# Side-chain changes in a minibinder against SLG_12850

The target was the UPF0311 protein SLG_12850.

Target sequence: MIPAGAVIPGLEFVYEAEGDLDPPIPIGETVDGTRRIIPIRAGGRVEGPLIRGRLVGGASDWQLTRGDGVTVADAIYALHTDDDVVIQIRNRGLRHGPPEVMARLGAGEDVDPADYYFRTVPEFIAPIGKYDWMNRSIFLCSGARYKAGIKLWVWRVT

Starting minibinder sequence: SDSPAENELVYDEKGNLSAIFINGEGVTKENFPVPESEAEKAIERLKELGKEIKDKSVSEAKKLAQKYLKEVGLDLEVYDAYREGGVWYINAR

Predicted complex (target, then binder):
């Protein structure tokens, strides 16, 4: 039951992003789990009704897999819009799922992203100007891991 | 692994070998990169690794995997091992 007078947040679609990943660079076992760097290739397409562009190079996901098997994503990258604006993105979140689903994903099957949990909270830093609305909102993201790459769907919390 | 690891062994939560990737491609005994007469034994040996690493630490699993890869004739260095959702991933180059 939702309390009377509660402000119920909504979601507005912002963009879909595609990304290709390079082979991981291992850090290895640390005090809080195993860590690796997953490089993210430049050129992935970002497509949405208010923003379009491509991912900028030099980006990585600084990934942790915890002792409980949850993977923590911490990606830092940038979007170069079609109208020549660069926006920094830091996208942190969690991925996990039932063991049999995760095994299929690990074996290279294209698993329906609704069958596992891949949710993140991207933070944008846009320059003053056209995309400044991104500096004033909270966003949520769902993701999918395919053999060919990664897809992300970003939503603005309204 | 989130990225296309070129060489990877994947074991489910019960220790069963779920997949073998060599040079980015899934392999079975028919395309395993050793002489065909030895491929079935190599894969059976890799299945045994899964049982042995099931309850091991990351450090122990890396050592065991390195030993098994050498035994089966794969000239690869294990550079990462981790569990996600109970699934072991062993990555080599």
């Amino acid at each position: 039951m939702i309390p009377a007078g509660a402000v119920i947040p909504g979601l507005e679609f912002v963009y879909e992003a595609e990304g290709d990943l390079d082979p991981p660079i291992p850090i290895g076992e640390t005090v809080d789990g195993t860590r690796r760097i997953i490089p993210i290739r430049a050129g992935g397409r970002v497509e949405g009704p208010l923003i379009r562009g491509r991912l900028v190079g030099g980006a990585s996901d600084w990934q942790l897999t915890r002792g409980d098997g949850v993977t923590v994503a911490d990606a830092i990258y940038a979007l170069h819009t079609d109208d020549d604006v660069v926006i920094q993105i830091r996208n942190r979140g969690l991925r996990h799922g039932p063991p049999e689903v995760m095994a299929r994903l690990g074996a290279g099957e294209d698993v329906d992203p609704a069958d596992y949990y891949f949710r993140t909270v991207p933070e944008f830093i846009a320059p003053i100007g056209k995309y400044d609305w991104m500096n004033r909102s909270i966003f949520l993201c769902s993701g999918a891991r395919y053999k060919a790459g990664i897809k992300l769907w970003v939503w603005r919390v309204t | 692994s989130d990225s296309p690891a070129e060489n990877e062994l994947v074991y489910d939560e019960k220790g069963n070998l779920s997949a073998i990737f060599i040079n980015g491609e899934g392999v079975t005994k028919e395309n395993f990169p050793v002489p065909e007469s030895e491929a079935e034994k190599a894969i059976e040996r890799l299945k045994e690794l899964g049982k042995e690493i099931k309850d091991k630490s990351v450090s122990e699993a890396k050592k065991l995997a390195q030993k098994y890869l050498k035994e089966v004739g794969l000239d690869l260095e294990v550079y990462d091992a981790y569990r996600e959702g109970g699934v072991w991933y062993i990555n080599a180059r």

All structures and binding effects were predicted by computer, and none was measured.

## 1. D2K and F21V

D2K with F21V was evaluated for its effect on binding, and the prediction was unfavorable. The changes reversed a loop charge and removed an aromatic ring from binder strand 2. Neither design could be placed reliably on the target, so contacts offered no explanation. The starting design remained the template, the best design so far and the basis for the next variant.

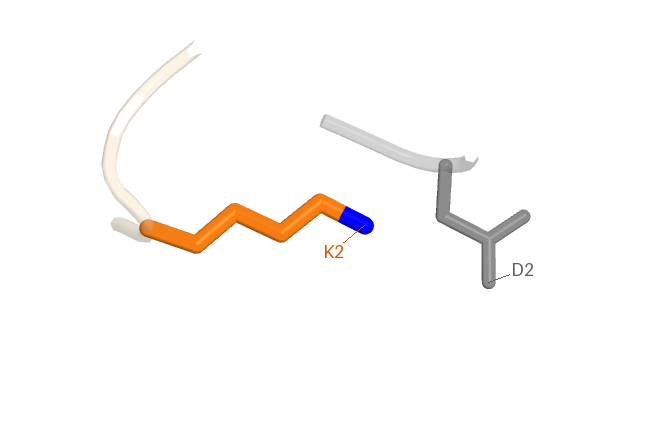
D2K, with the old binder laid onto the new pose, the old side chain gray and the new orange; target residues, otherwise blue, are too distant to appear. Dashes in these pictures mark polar contacts in a single prediction; only those that persist from model to model count as bonds in the text.

## 2. S3L, E13Y and E84W

With S3L, E13Y and E84W applied, binding was expected to weaken. Larger, more hydrophobic side chains replaced polar ones in two loops and strand 3. The binding mode was still uncertain, leaving the cause unknown, and the variant was dropped.

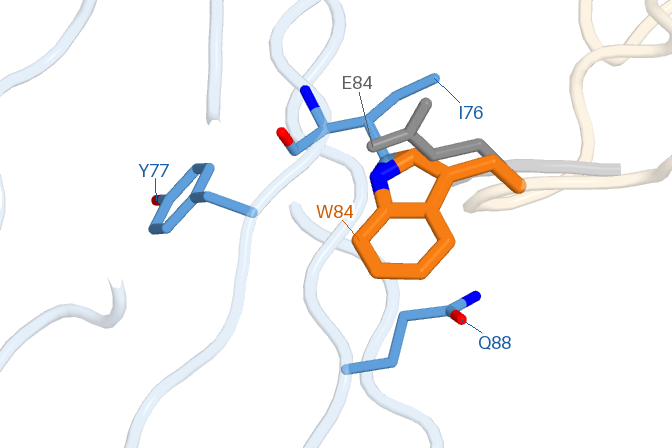
E84W near target I76, Y77 and Q88, with the old binder laid onto the new pose.

## 3. S18A and G26K

Next to the template, the S18A and G26K variant was predicted to bind better. A defined complex emerged, with binder A18, in strand 2, grazing the helical target residues A103 and A107. Binder K26 reached from a loop to hydrogen-bond with the backbone of target A107. A methyl group plausibly suited this alanine surface, while lysine supplied a side-chain donor that glycine lacks. Both changes were carried forward, their separate contributions unknown.

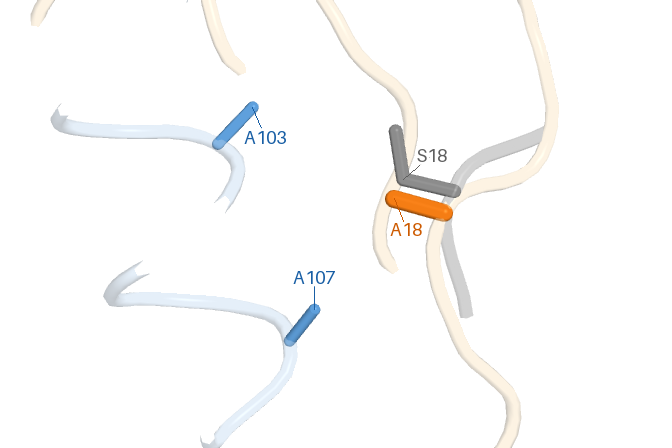
S18A beside target A103 and A107.

## 4. D12R and E13D

Put simply, D12R with E13D made the modelled binding far weaker. In the template, binder loop residue D12 had brushed target A103, and binder E13 had rested against target P99. The variant had no dependable placement and was discarded. Either the reversed charge or the shorter side chain may have unsettled this loop against the target helix.

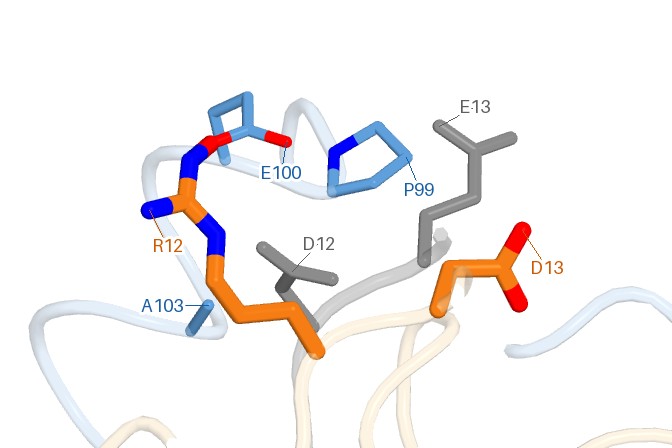
D12R and E13D near target P99, E100 and A103.

## 5. F21L and N91F

Predicted binding deteriorated sharply after F21L and N91F, and the template was kept. Binder F21 had lain against target A107 and K147, while binder N91, in strand 4, had only skimmed target P24. No clear binding mode survived. Leucine may have been a poor substitute for the broad aromatic face, although added bulk at position 91 could also have been responsible.

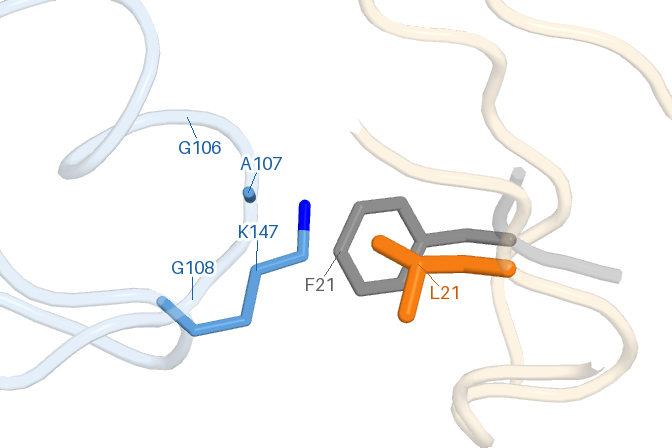
F21L with target G106, A107, G108 and K147.

## 6. P4D, A5V and N91V

The combination of P4D, A5V and N91V was assessed, and the computed verdict was favorable. In the binder's N-terminal loop, D4 kept proline's contact with target A148 and added a main-chain hydrogen bond with target L21 and a salt bridge with target R41. Binder V5 settled against target P24, which alanine had scarcely reached, and its backbone bonded to target K147. Binder V91 made no lasting contact.

Elsewhere, binder D2 gained main-chain bonds with target A148 and G149, while binder E8 lost its salt bridge to target K147. Better anchoring of the loop probably outweighed that loss, and the variant became the template.

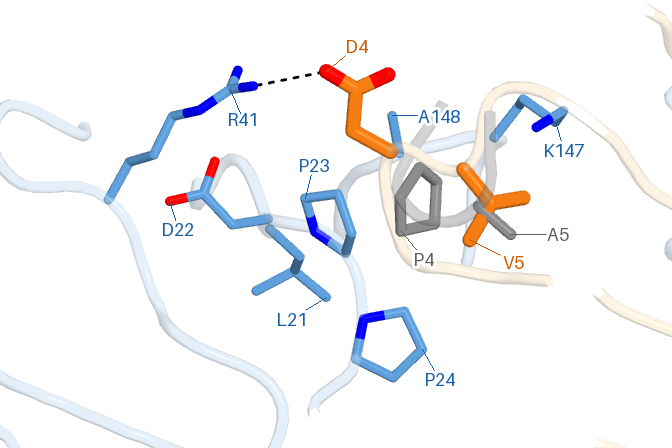
P4D and A5V among target L21, P24, R41, K147 and A148.

## 7. D2K and S3T

Once D2K and S3T were introduced, the hold on the target was expected to loosen. Binder D2 had paired with target R95, leaned on target L21 and R145, and bonded to the target backbone at A148 and G149. Lysine kept none of this, perhaps because the arginines repelled it. Binder T3 met target P23 more faintly than serine had.

The disturbance spread: binder D4 lost its bonds to target L21 and R41, and binder V5 its packing against target P24. Binder E8 regained target K147, but the variant was set aside.

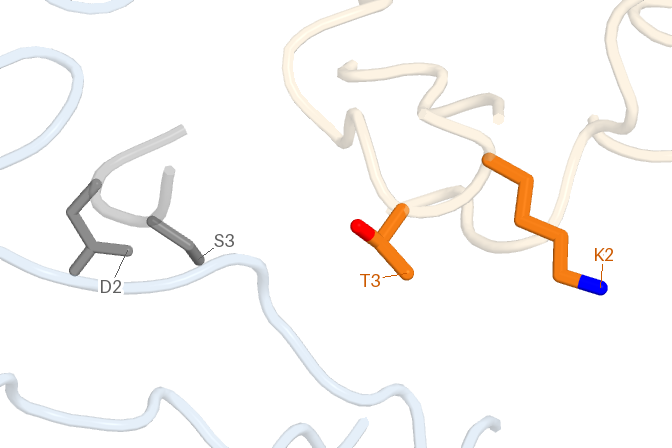
D2K and S3T, with the old binder laid onto the new pose and no target residue near enough to draw.

## 8. A81G

Compared with the template, the A81G variant was predicted to bind about equally well. Alanine and glycine at this strand 3 position both made only glancing contact with target T34 and R36, suggesting that the methyl group contributed little. Binder S3 gained a hydrogen bond to the backbone of target D22 without evident benefit, and alanine was retained.

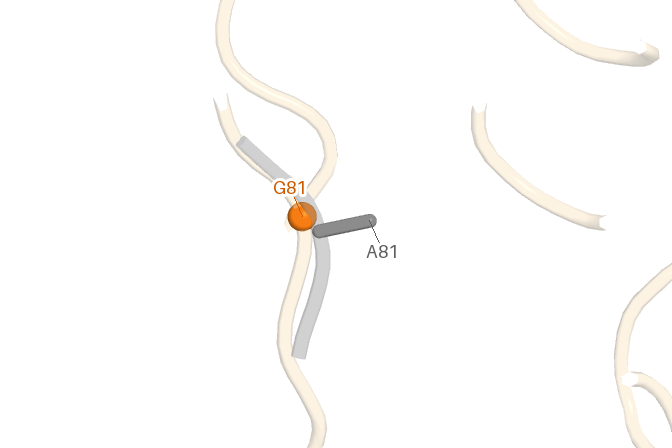
A81G, with no target residue close enough to show.

## 9. D4I and G85S

In short, D4I with G85S made the binder stick more tightly in the prediction. Binder I4 gave up the salt bridge to target R41 but nestled against target L21, D22 and A148, and its main-chain bond switched from target L21 to K147. In another loop, binder S85 kept glycine's main-chain bond with target G69, adding a hydrogen bond to the backbone of target G97 and contact with target M102.

Binder S3 and E8 engaged target K147, and binder Y82 met target T34, whereas binder D2 lost its links to target R95, R145 and A148. Broader packing and the new hydroxyl apparently more than compensated, though neither change was tested alone. Both entered the template.

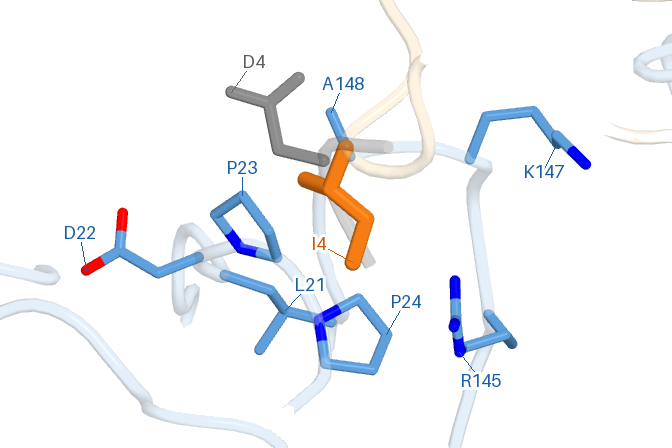
D4I among target L21, D22, P24, K147 and A148.

## 10. I4P, V10R and D80E

After I4P, V10R and D80E, computed binding fell steeply, leaving no trustworthy complex and the template unchanged. Proline put the packing and main-chain bond of binder I4 at risk, although an earlier template had tolerated it. Binder V10, in strand 1, had sat against target G106, where a long, charged arginine may not have fitted. Binder D80, in strand 3, had contacted target P26 and paired with target R36, a geometry that glutamate's extra length could have disturbed.

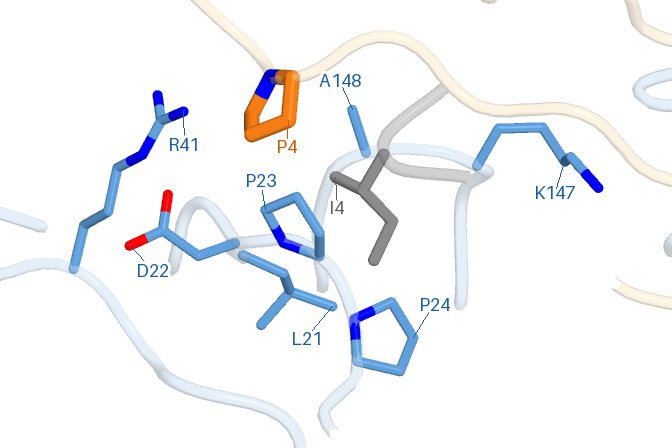
I4P laid onto the earlier pose, near target L21, D22, K147 and A148.

## 11. K26H, Y79L and E84Q

Evaluation of K26H, Y79L and E84Q gave a strongly unfavorable prediction. Binder K26 had bonded to the backbone of target A107, and binder Y79 had covered target P26, a common pairing of aromatic ring and proline. Binder E84 had hydrogen-bonded to target T71, touched target M102 and formed a salt bridge with target R95, which neutral glutamine cannot make. The variant lacked a settled position and was rejected, with any of these changes a possible cause.

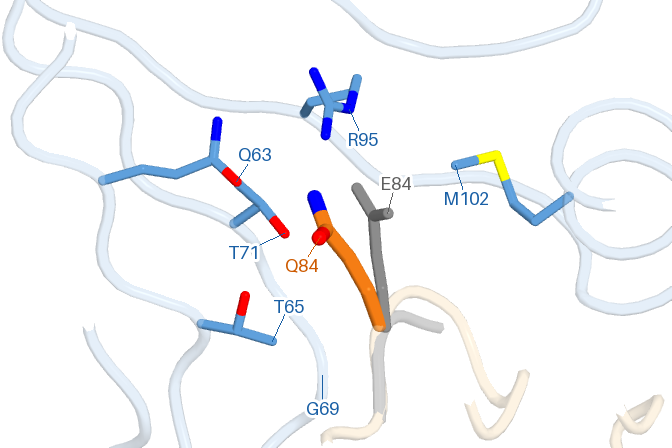
E84Q laid onto the earlier pose, near target T71, R95 and M102.

## 12. V91N

When V91N was applied, binding was predicted to strengthen. Neither valine nor the restored asparagine held a steady contact with the target, so the interface did not explain the gain. The result did suggest that variant 6 had owed its advantage to its loop changes. Binder N91 was carried forward.

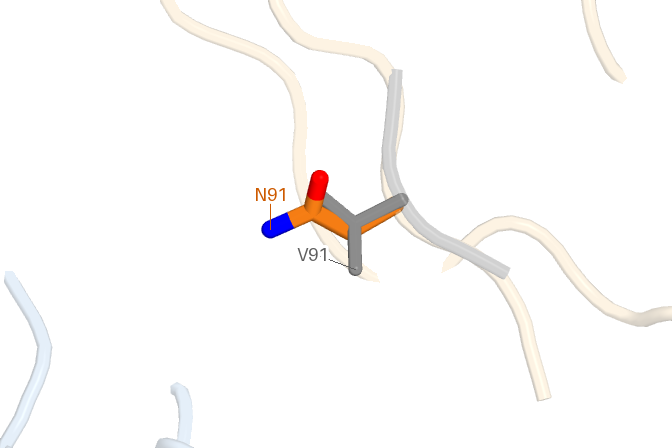
V91N, with no target residue within drawing range.

## 13. V58K and A81Q

Relative to the template, the V58K and A81Q variant bound worse in the model. Binder V58, in helix 2, had fitted against target E29 and T34. Lysine kept contact with the glutamate, formed a salt bridge to it and hydrogen-bonded to the threonine, while binder Q81 lost alanine's faint contact with target T34. The new polar bonds may not have repaid the cost of shedding water, or glutamine may have been poorly accommodated. Neither change was kept.

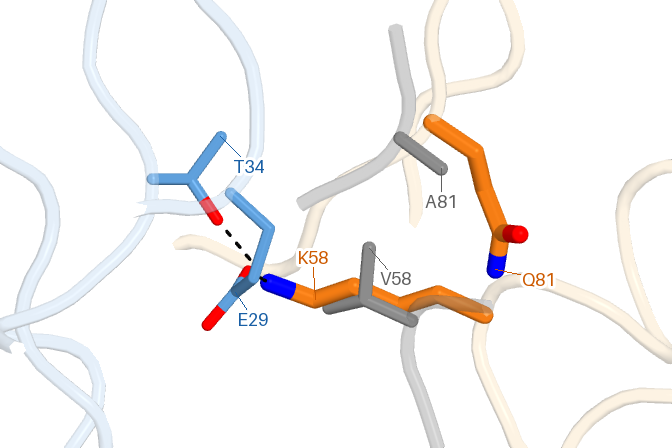
V58K and A81Q with target E29 and T34.

## 14. E8Q and V87K

In plain terms, E8Q with V87K left a far weaker predicted grip, and the template stood. Binder E8, in strand 1, had paired with target K147, and binder V87, in strand 4, had pressed against target M102 and A103. Neutralizing the former and bringing a charge to the latter's nonpolar patch could each help explain why no convincing complex remained.

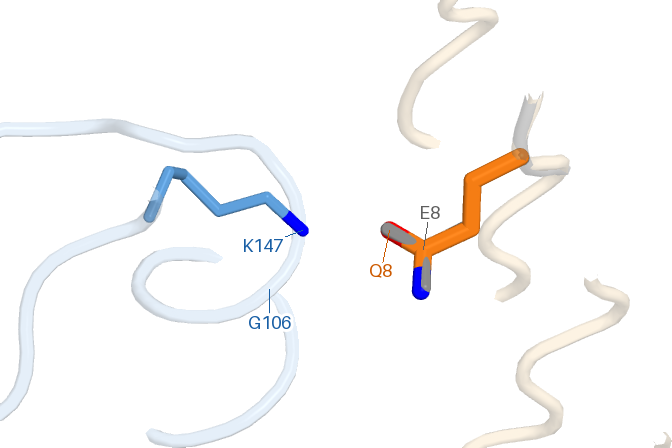
E8Q laid onto the earlier pose, near target G106 and K147.

## 15. E13R and E84P

Modelled binding worsened greatly after E13R and E84P, and the variant, now without a defined placement, was dropped. Binder E13 had lain on target P99 near the like charge of target E100, so arginine might have seemed helpful. Proline, however, removed the binder carboxylate that engaged target T71 and R95, and may have distorted strand 3. The effect of arginine alone remained unknown.

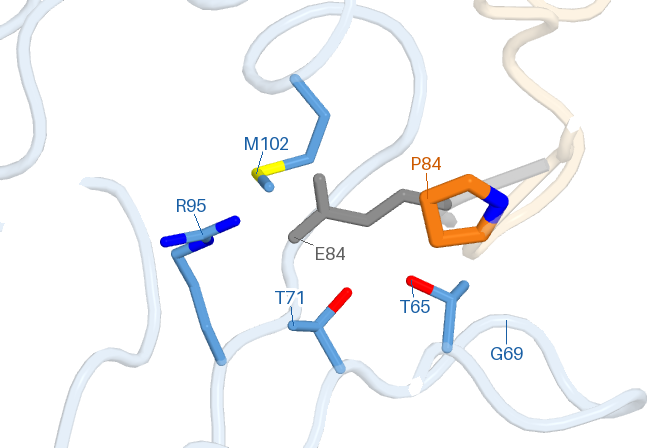
E84P laid onto the earlier pose, near target T71, R95 and M102.

## 16. V5G, F21L and S85Y

V5G, F21L and S85Y were examined together, and the computed call was highly unfavorable. Glycine removed the side chain that had met target P24, and leucine replaced the ring beside target A107 and K147. Tyrosine was possibly too large for serine's niche among target G69, G97 and M102. The variant could not be positioned with confidence and was not adopted.

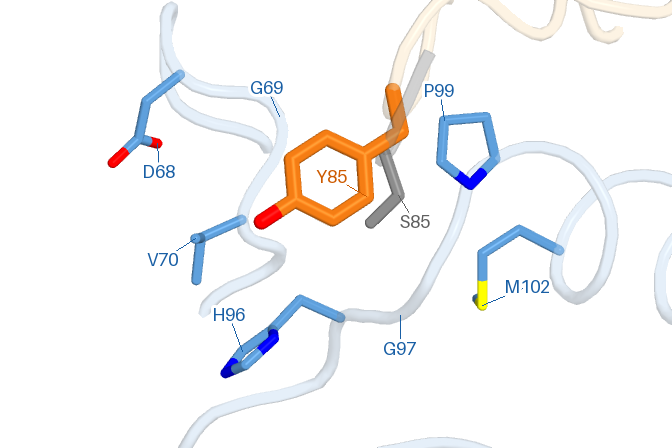
S85Y among target G69, H96, G97 and M102.

## 17. E84D

With E84D alone, the association was expected to weaken. Aspartate preserved the hydrogen bond to target T71 and the salt bridge to target R95, but lost glutamate's packing against target T71 and M102. Binder Y82 also parted from target T65. Glutamate's extra methylene thus appeared to matter even with the charge conserved, and the template was retained.

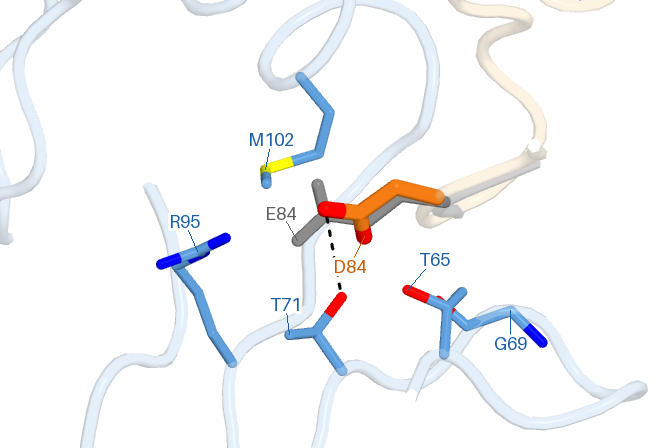
E84D with target T65, T71, R95 and M102.

## What the target favored

The best design was variant 12, predicted to bind far better than the start, from which it differed by P4I, A5V, S18A, G26K and G85S.

Final sequence: SDSIVENELVYDEKGNLAAIFINGEKVTKENFPVPESEAEKAIERLKELGKEIKDKSVSEAKKLAQKYLKEVGLDLEVYDAYRESGVWYINAR

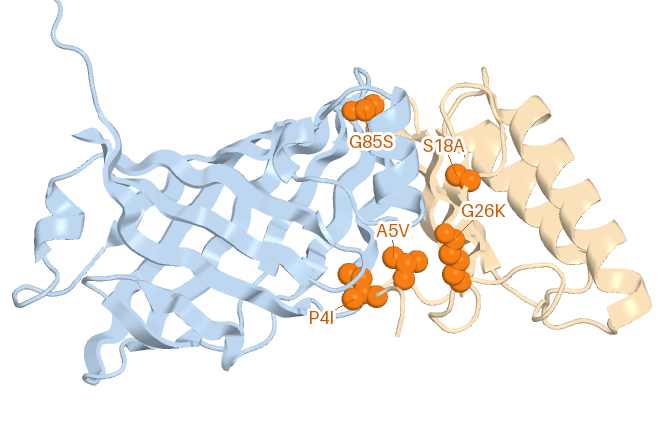
The final complex, with the target pale blue, the binder pale orange and side chains that differ from the start as orange spheres.

The predictions favored branched nonpolar side chains at binder positions 4 and 5, against the target stretch from L21 to P24. Along the target helix bearing M102, A103, G106 and A107, the preferred binder presented V10, A19, F21, V87 and Y89, with a small A18 nearby and K26 donating a hydrogen bond. Binder V58, Y79 and Y82 covered the target strands around P26 and T34.

Acidic binder residues E8, D80 and E84 met target K147, R36 and R95, respectively. The clearest interface preference was for glutamate over aspartate at binder position 84, next to a small, hydrogen-bonding serine at 85. Asparagine was preferred to valine at binder position 91 for no visible reason.

Most other evidence came from combined changes and was less certain. It argued against removing those acids, trimming the aromatic contacts, charging the binder valines at 10, 58 or 87, and placing proline at 84 or bulk at 85.